# Nanobody mutations against a phospholipase D family protein

The only tryptophan in the target sequence, from a Bacteroidota phospholipase D family protein, lay beside a phenylalanine in a largely helical site dotted with serines. All structures and outcomes described here were computed predictions, and none was measured.

Target sequence: MKVIGTTEISFEIENILNKANKQLILVTPYIKLNPRLQARLSEAFSKVENIYIFHRQNELLAASKEWLSSFSNVRLFPIRNLHAKIYANDSHLIICSMNLYEYSQINNHEIGVILEKTKDKEAFEDALNEVSLILKTEFPDQSL

Starting nanobody: EVQLVESGGGLVQAGGSLRLSCVASGIIISSHPMAWYRQPPGNERDWVATIALETPVYADSVKGRFTVSRDNAKNTLYLQMNSLEPEDTATYYCWDINARIWGQGTLVTVSS

Predicted starting complex, target first:
């Protein structure tokens, strides 16, 4: 596992989106769609089989919800009191301080850690288990 | 049966314009996110643009030159390509993101 700062977090979030294949997991309290973020998400959504998006309840604009929901491979989960930021695909997972909408703006000092599924197997699985717990707490009938 | 059929490709000089069409049957095109992809000779398919609901978004390489739109009455997706460059030479495909269906493609050749 590797500790990463602001610029590298932004770069690795983009890599996670670009290299996703079977699944993409986005855990971020705040989603503010802008043209650059919509372009990156649209490219990922056009090819990824299953996308799971966890956002803080009541922090997603109606227009943004409508746009995201237009993709049948996207599942949205409004979560009460969500503050975690986790971005994962088939092979990599980031735990960090950066909200998704900030990845293209680089306005803050950020820190995070990147995990590889094969090299950091236990930590990678533990992180996914925490996301699964968040999901089950709010939506007991759902699973990743 | 679901089909997407592209047309409007051809040979054009650099700086020129073309409008591609993608006619859909078996689906209602306005209800699905739709994308344009292109495959340059000898390369993989590259994402060009997506339209979901009324919101178009573009790859950086085509932003400002290409415009995606659709005519819901004709069940047709369009790609207006302006200021064409030789690097835009490719087979262009429409893609229904939700149905996961490709069109057959239409060839665009931009000569210098």
């Amino acid at each position: 596992m590797k500790v990463i700062g602001t610029t590298e977090i932004s770069f690795e979030i983009e890599n996670i989106l670009n290299k996703a294949n079977k699944q993409l997991i986005l855990v971020t309290p705040y989603i503010k769609l802008n043209p650059r973020l919509q372009a990156r998400l649209s490219e990922a959504f056009s090819k990824v089989e299953n996308i799971y998006i966890f956002h803080r309840q009541n922090e997603l604009l109606a227009a943004s919800k409508e746009w995201l929901s237009s993709f049948s491979n996207v599942r949205l989960f409004p979560i009460r009191n969500l503050h975690a930021k986790i971005y994962a695909n088939d092979s990599h997972l980031i735990i960090c301080s950066m909200n998704l909408y900030e990845y293209s703006q680089i306005n803050n000092h950020e820190i995070g850690v990147i995990l590889e599924k094969t090299k950091d197997k236990e930590a990678f699985e533990d992180a996914l288990n925490e996301v699964s717990l968040i999901l089950k707490t709010e939506f007991p009938d759902q699973s990743l | 049966e679901v089909q997407l059929v592209e047309s409007g490709g051809g040979l054009v000089q650099a700086g020129g314009s073309l409008r591609l069409s993608c006619v859909a049957s078996g689906i209602i095109i306005s209800s699905h996110p739709m994308a344009w992809y292109r495959q340059p000779p000898g390369n993989e398919r590259d994402w060009v643009a997506t339209i979901a609901l009324e919101t178009p978004v573009y790859a950086d390489s085509v932003k400002g030159r290409f415009t995606v739109s659709r005519d819901n009455a004709k069940n047709t997706l369009y790609l207006q390509m302006n200021s064409l460059e030789p690097e835009d030479t490719a087979t262009y495909y429409c893609w229904d993101i939700n149905a996961r269906i490709w069109g057959q493609g239409t060839l665009v050749t931009v000569s210098s």

Numbering ran sequentially along each chain, without an antibody scheme. Each candidate was made by mutating the incumbent, the best nanobody so far, and was compared with it.

## L53G

L53, in the nanobody's CDR2 loop, rested against target E66 and S70. With glycine there, predicted engagement faded sharply. No reliable pose emerged, perhaps because glycine removed the packing side chain and loosened the loop.

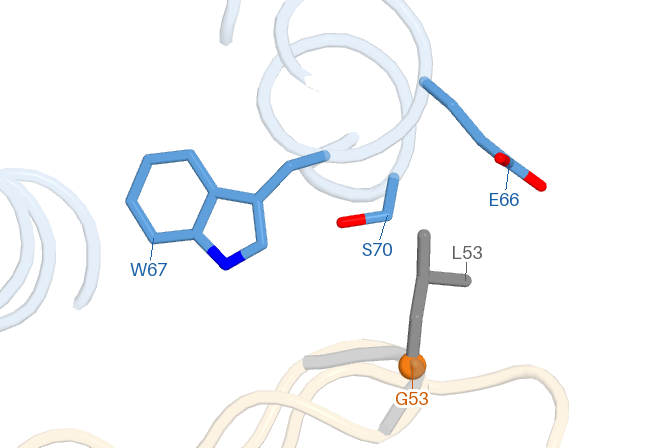
L53G laid onto the incumbent's pose, with the old side chain gray, the new residue orange and target E66, W67 and S70 blue. The close-ups each come from a single predicted structure, whose polar contacts are dashed; the text goes by what most predictions agree on, which may be fewer bonds.

## I97Y

I97 in CDR3 touched target S46 and F71. The computed change in binding with tyrosine was a large decrease. The candidate could not be placed confidently, and its ring may have been too bulky.

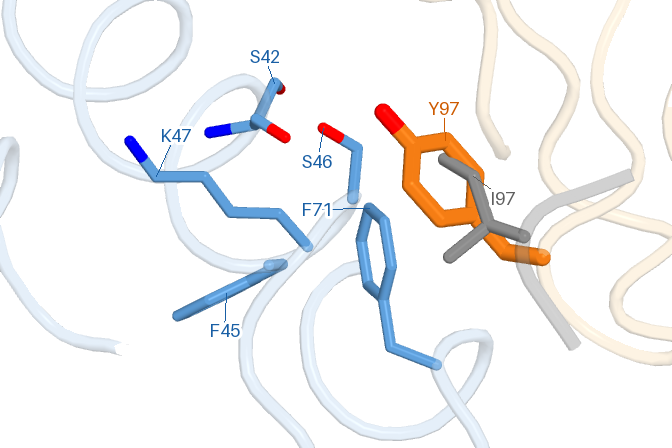
I97Y overlaid on the incumbent's pose near target F45, S46 and F71.

## N98D

N98 in CDR3 contacted target F71 and S72, hydrogen-bonding to S72 and to the backbone of S70 and S72. For predicted binding, aspartate was highly detrimental. The pose became uncertain, plausibly because a carboxylate cannot donate hydrogen bonds as an amide does.

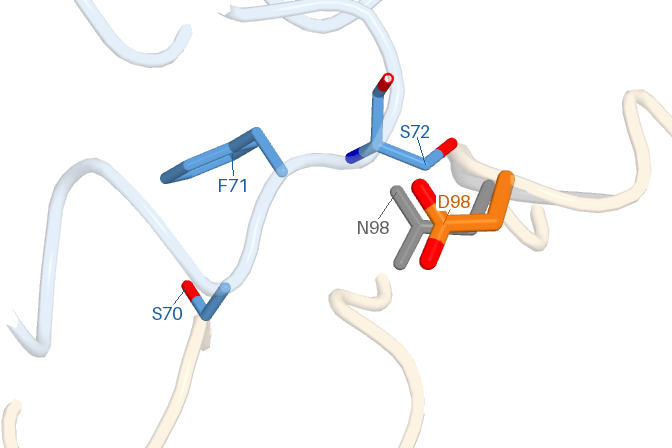
N98D overlaid near target S70, F71 and S72.

## T55A

T55 in CDR2 only grazed target Q38 and W67. Next to the incumbent, the alanine candidate was predicted to bind far worse. It had no dependable pose, a loss those faint contacts did not explain.

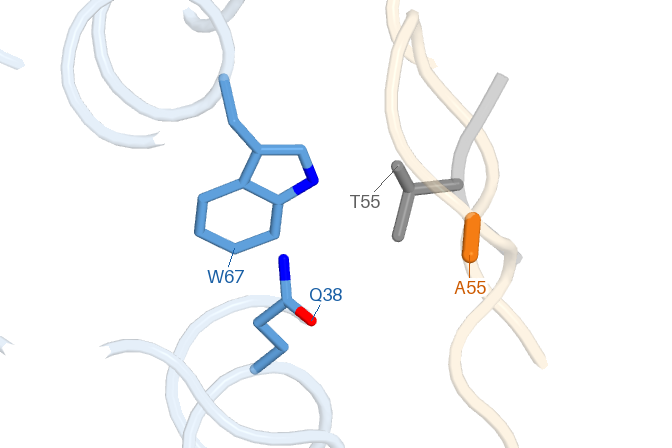
T55A overlaid near target Q38 and W67.

## A52Y

A52 in CDR2 sat against target W67 and F71. With tyrosine, modelled engagement fell steeply. No convincing complex formed, suggesting too little room for another ring beside the aromatic pair.

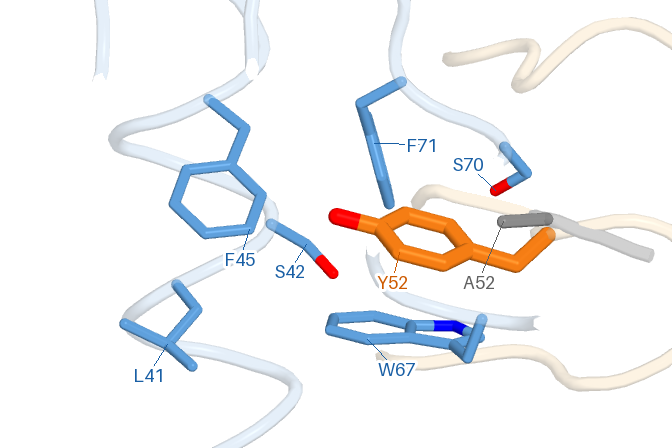
A52Y overlaid near target F45, W67 and F71.

## R100Q

R100 in CDR3 brushed target S46, K47 and V48. Glutamine brought a large decrease in computed binding. Without the positive side chain the pose was unresolved, though the marginal contacts offered no clear reason.

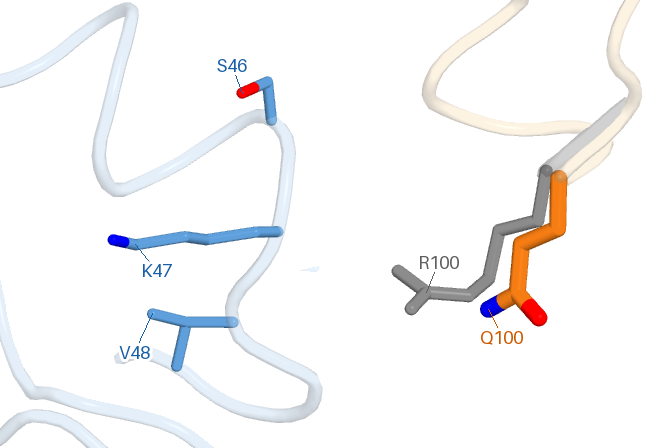
R100Q overlaid near target S46, K47 and V48.

## T50N, V57Y and R100D

In CDR2, T50 met target S42 and V57 met target Q38 and A39, while R100 in CDR3 skimmed target S46 to V48. The combination was strongly detrimental to predicted binding. It yielded no trustworthy pose. Altered polarity, added bulk or charge reversal could each have contributed.

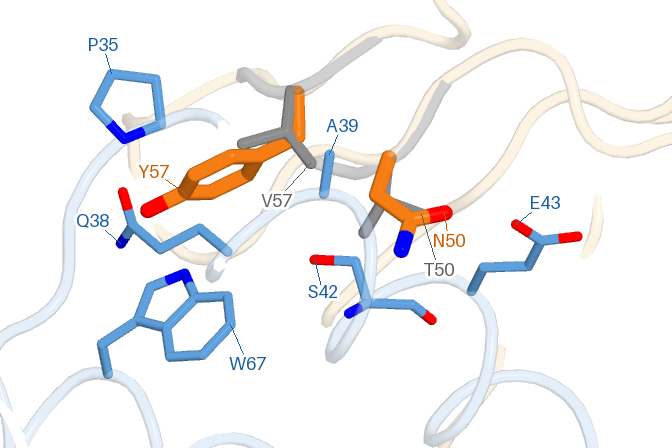
V57Y and T50N overlaid near target Q38, A39 and S42.

## H32R, V57T and Y58T

H32 in CDR1 had no stable target contact. In CDR2, V57 lay against target Q38 and A39, and Y58 grazed A39. This candidate was predicted to bind better than the starting design and became the incumbent.

T57 kept valine's contacts and added packing and a hydrogen bond with target S42. R32 still lacked a steady partner, and T58 remained peripheral. Framework W47 gained contact with target S42, and nanobody T50 replaced Y37 in hydrogen-bonding to target S46. Threonine plausibly helped by offering a hydroxyl within valine's shape, but no mutation was tested alone.

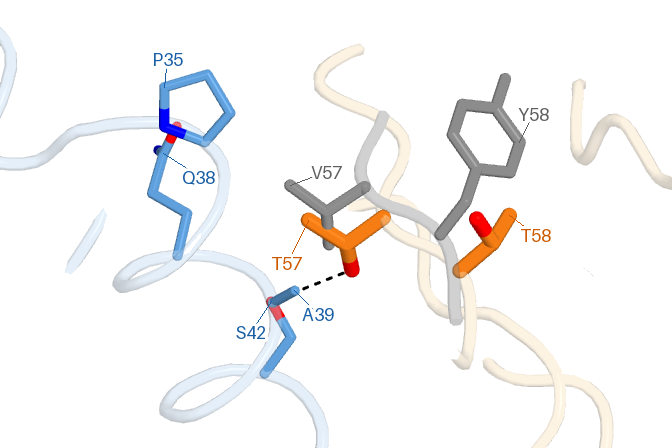
V57T and Y58T beside target Q38, A39 and S42.

## L53W, T55H and T57G

L53 contacted target E66, W67 and S70, and T55 brushed target Q38 and W67. T57 touched target Q38, A39 and S42, hydrogen-bonding to the last. Predicted engagement weakened greatly with these CDR2 mutations. Placement was uncertain, possibly owing to crowding by the new rings or loss of the T57 hydroxyl.

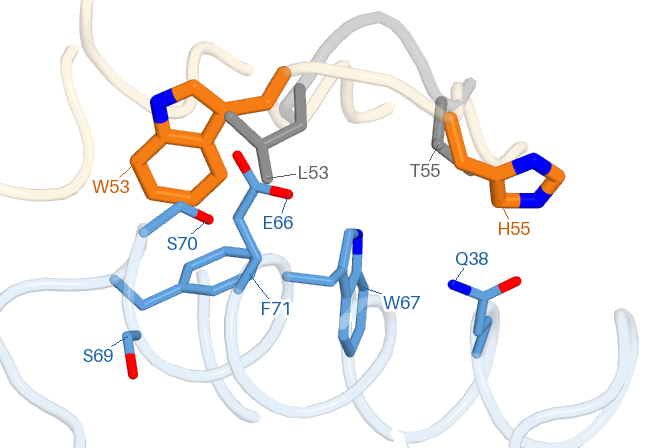
L53W and T55H overlaid near target Q38, E66, W67 and S70.

## T55I

T55 still made only glancing contact with target Q38 and W67. Isoleucine produced an increase in computed binding and was carried forward. I55 packed against target W67, suggesting that a longer aliphatic side chain reached nonpolar indole surface that threonine and alanine could not cover.

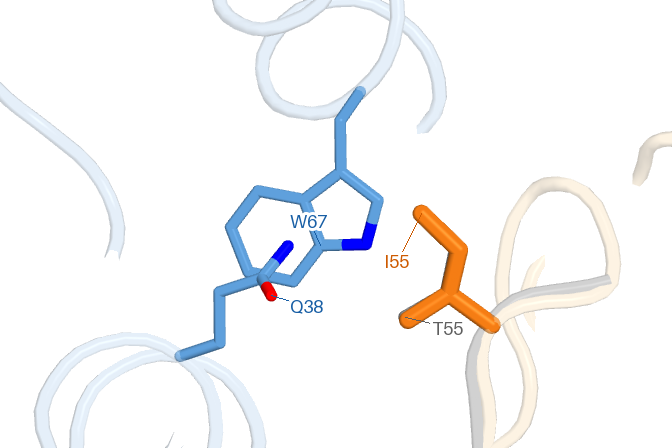
T55I beside target Q38 and W67.

## S31D, N98Q and R100G

S31 in CDR1 lacked a steady partner, while N98 held its contacts and hydrogen bonds along target S70 to S72. R100 now hydrogen-bonded to the backbone of target K47 and touched target E49. For modelled binding, the set was very detrimental. No reliable pose remained, perhaps because two polar CDR3 anchors changed together.

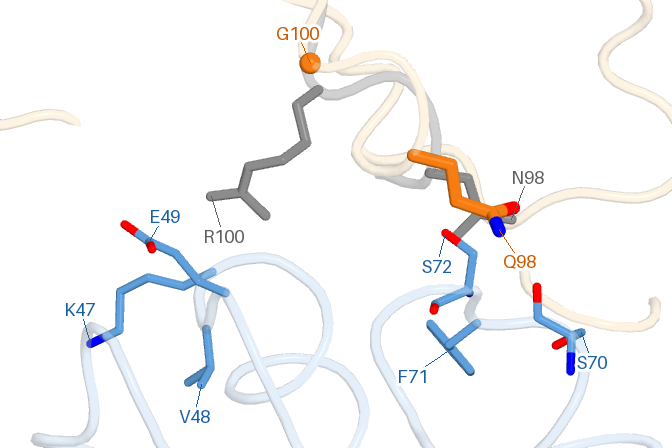
N98Q and R100G overlaid near target K47, E49, S70 and S72.

## S31T, P33R and N98Q

In CDR1, S31 had no lasting contact and P33 rested on target S70 and F71. N98 in CDR3 bonded to target S70 and S72. Compared with the incumbent, this candidate was predicted to bind far worse. Its pose was unresolved. Arginine may have crowded the site, or glutamine's extra carbon may have displaced the amide, although N98Q was never isolated.

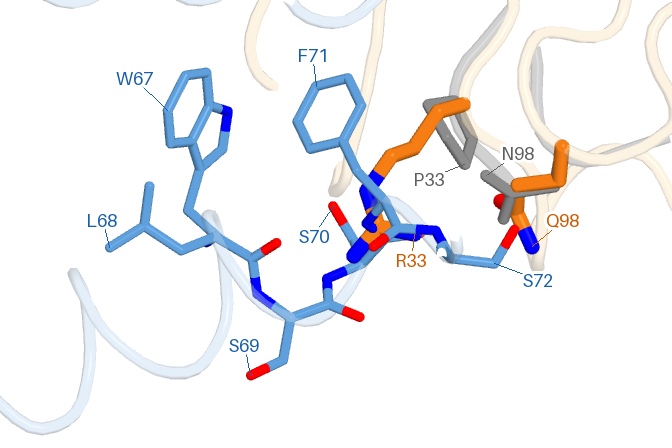
P33R and N98Q overlaid near target S70, F71 and S72.

## A35L, T58D and I97L

A35 in CDR1 grazed target S46, T58 grazed target A39, and I97 touched target S46 and F71. Predicted engagement dropped sharply with the three replacements.

L35 packed against target S46 and D58 stayed peripheral, but L97 shifted to target N73. Nanobody Y37 regained its hydrogen bond to target S46, while T50 and W95 lost theirs and T57 lost its packing on target S42. The leucines may have disturbed the fit around S46, though the added charge could also have mattered.

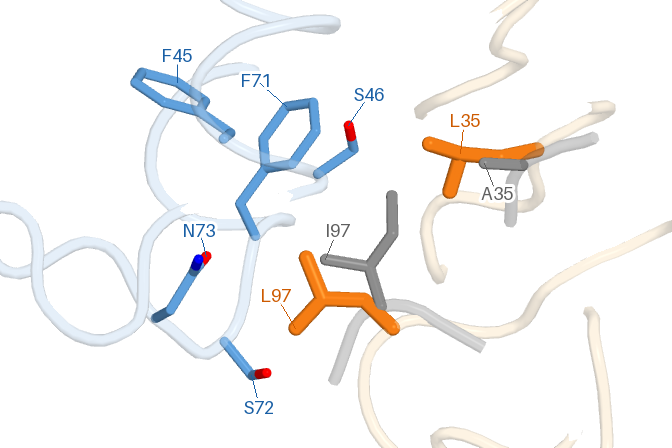
I97L and A35L beside target S46, F71 and N73.

## A52G

A52 now leaned on target F71 alone. Glycine caused a large decrease in computed binding. No credible pose was found. Together with A52Y, this suggested a methyl-sized space, although added loop flexibility was another possible cause.

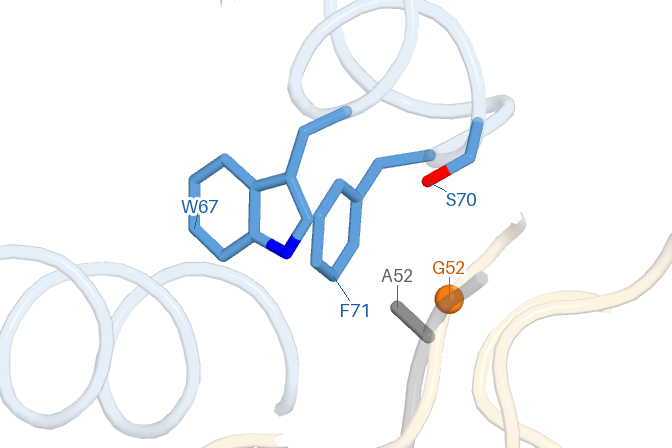
A52G beside target W67, S70 and F71.

## A35N

A35 scarcely reached target S46. As far as predicted binding went, asparagine was beneficial, and this candidate became the incumbent.

N35 packed against target S46, whose hydrogen bond passed from nanobody T50 back to Y37. I97 exchanged target F71 for K47, and T57 lost its packing on target S42. A modest, neutral amide probably suited the serine's polar surroundings. Unlike the candidate containing A35L, this one retained the bond from W95 to the target backbone.

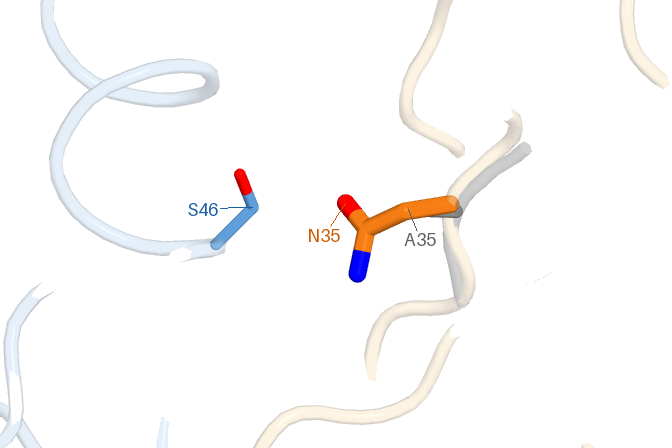
A35N beside target S46.

## N35D

N35 lay against target S46. Next to the incumbent, the aspartate candidate was expected to bind far worse. It could not be positioned reliably. Since size hardly changed, the likely cause was burial of a charge or loss of a hydrogen-bond donor.

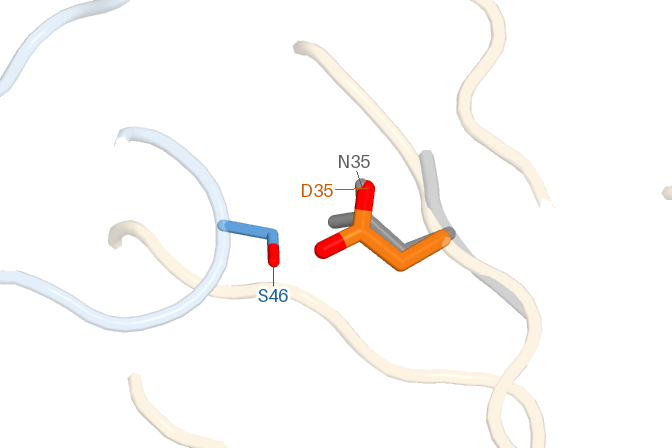
N35D overlaid near target S46.

## T57F

T57 touched target Q38 and A39 and hydrogen-bonded to target S42. With phenylalanine, modelled engagement faded severely. No dependable pose emerged. Because valine had been tolerated without a hydroxyl, ring bulk was probably a problem beyond the lost bond.

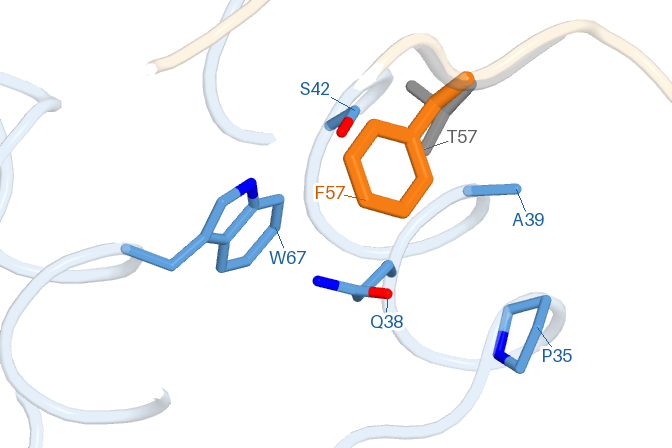
T57F overlaid near target Q38, A39 and S42.

## The final design and the target's preferences

The best design carried H32R, A35N, T55I, V57T and Y58T. Its interface was confidently modelled, and it was predicted to bind far better than the start.

Final nanobody: EVQLVESGGGLVQAGGSLRLSCVASGIIISSRPMNWYRQPPGNERDWVATIALEIPTTADSVKGRFTVSRDNAKNTLYLQMNSLEPEDTATYYCWDINARIWGQGTLVTVSS

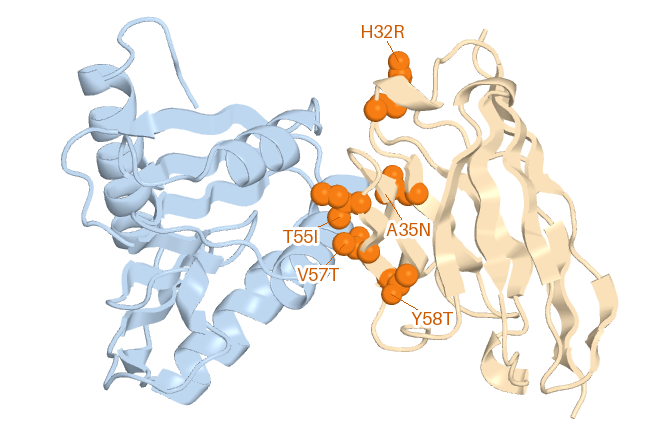
The final complex, with the target pale blue, the nanobody pale orange and side chains differing from the start as orange spheres.

Around target W67 and F71, the predictions favored closely fitted, mostly nonpolar side chains: nanobody P33, T50, A52, L53 and I55. The target's serines were best matched by neutral polar groups. Nanobody T57 hydrogen-bonded to S42 and N98 to S72, while N35 and I97 packed around S46, which received hydrogen bonds from Y37 and W95. The framework completed the interface, with W47 against target A39, S42 and E43, and D60 in a salt bridge with target R40.

The predictions disfavored aromatic replacements at nanobody positions 52, 57 and 97, trimmed side chains at 52, 53 and 55, and aspartate in place of asparagine at 35 or 98. They also favored keeping R100, although its contacts varied between designs.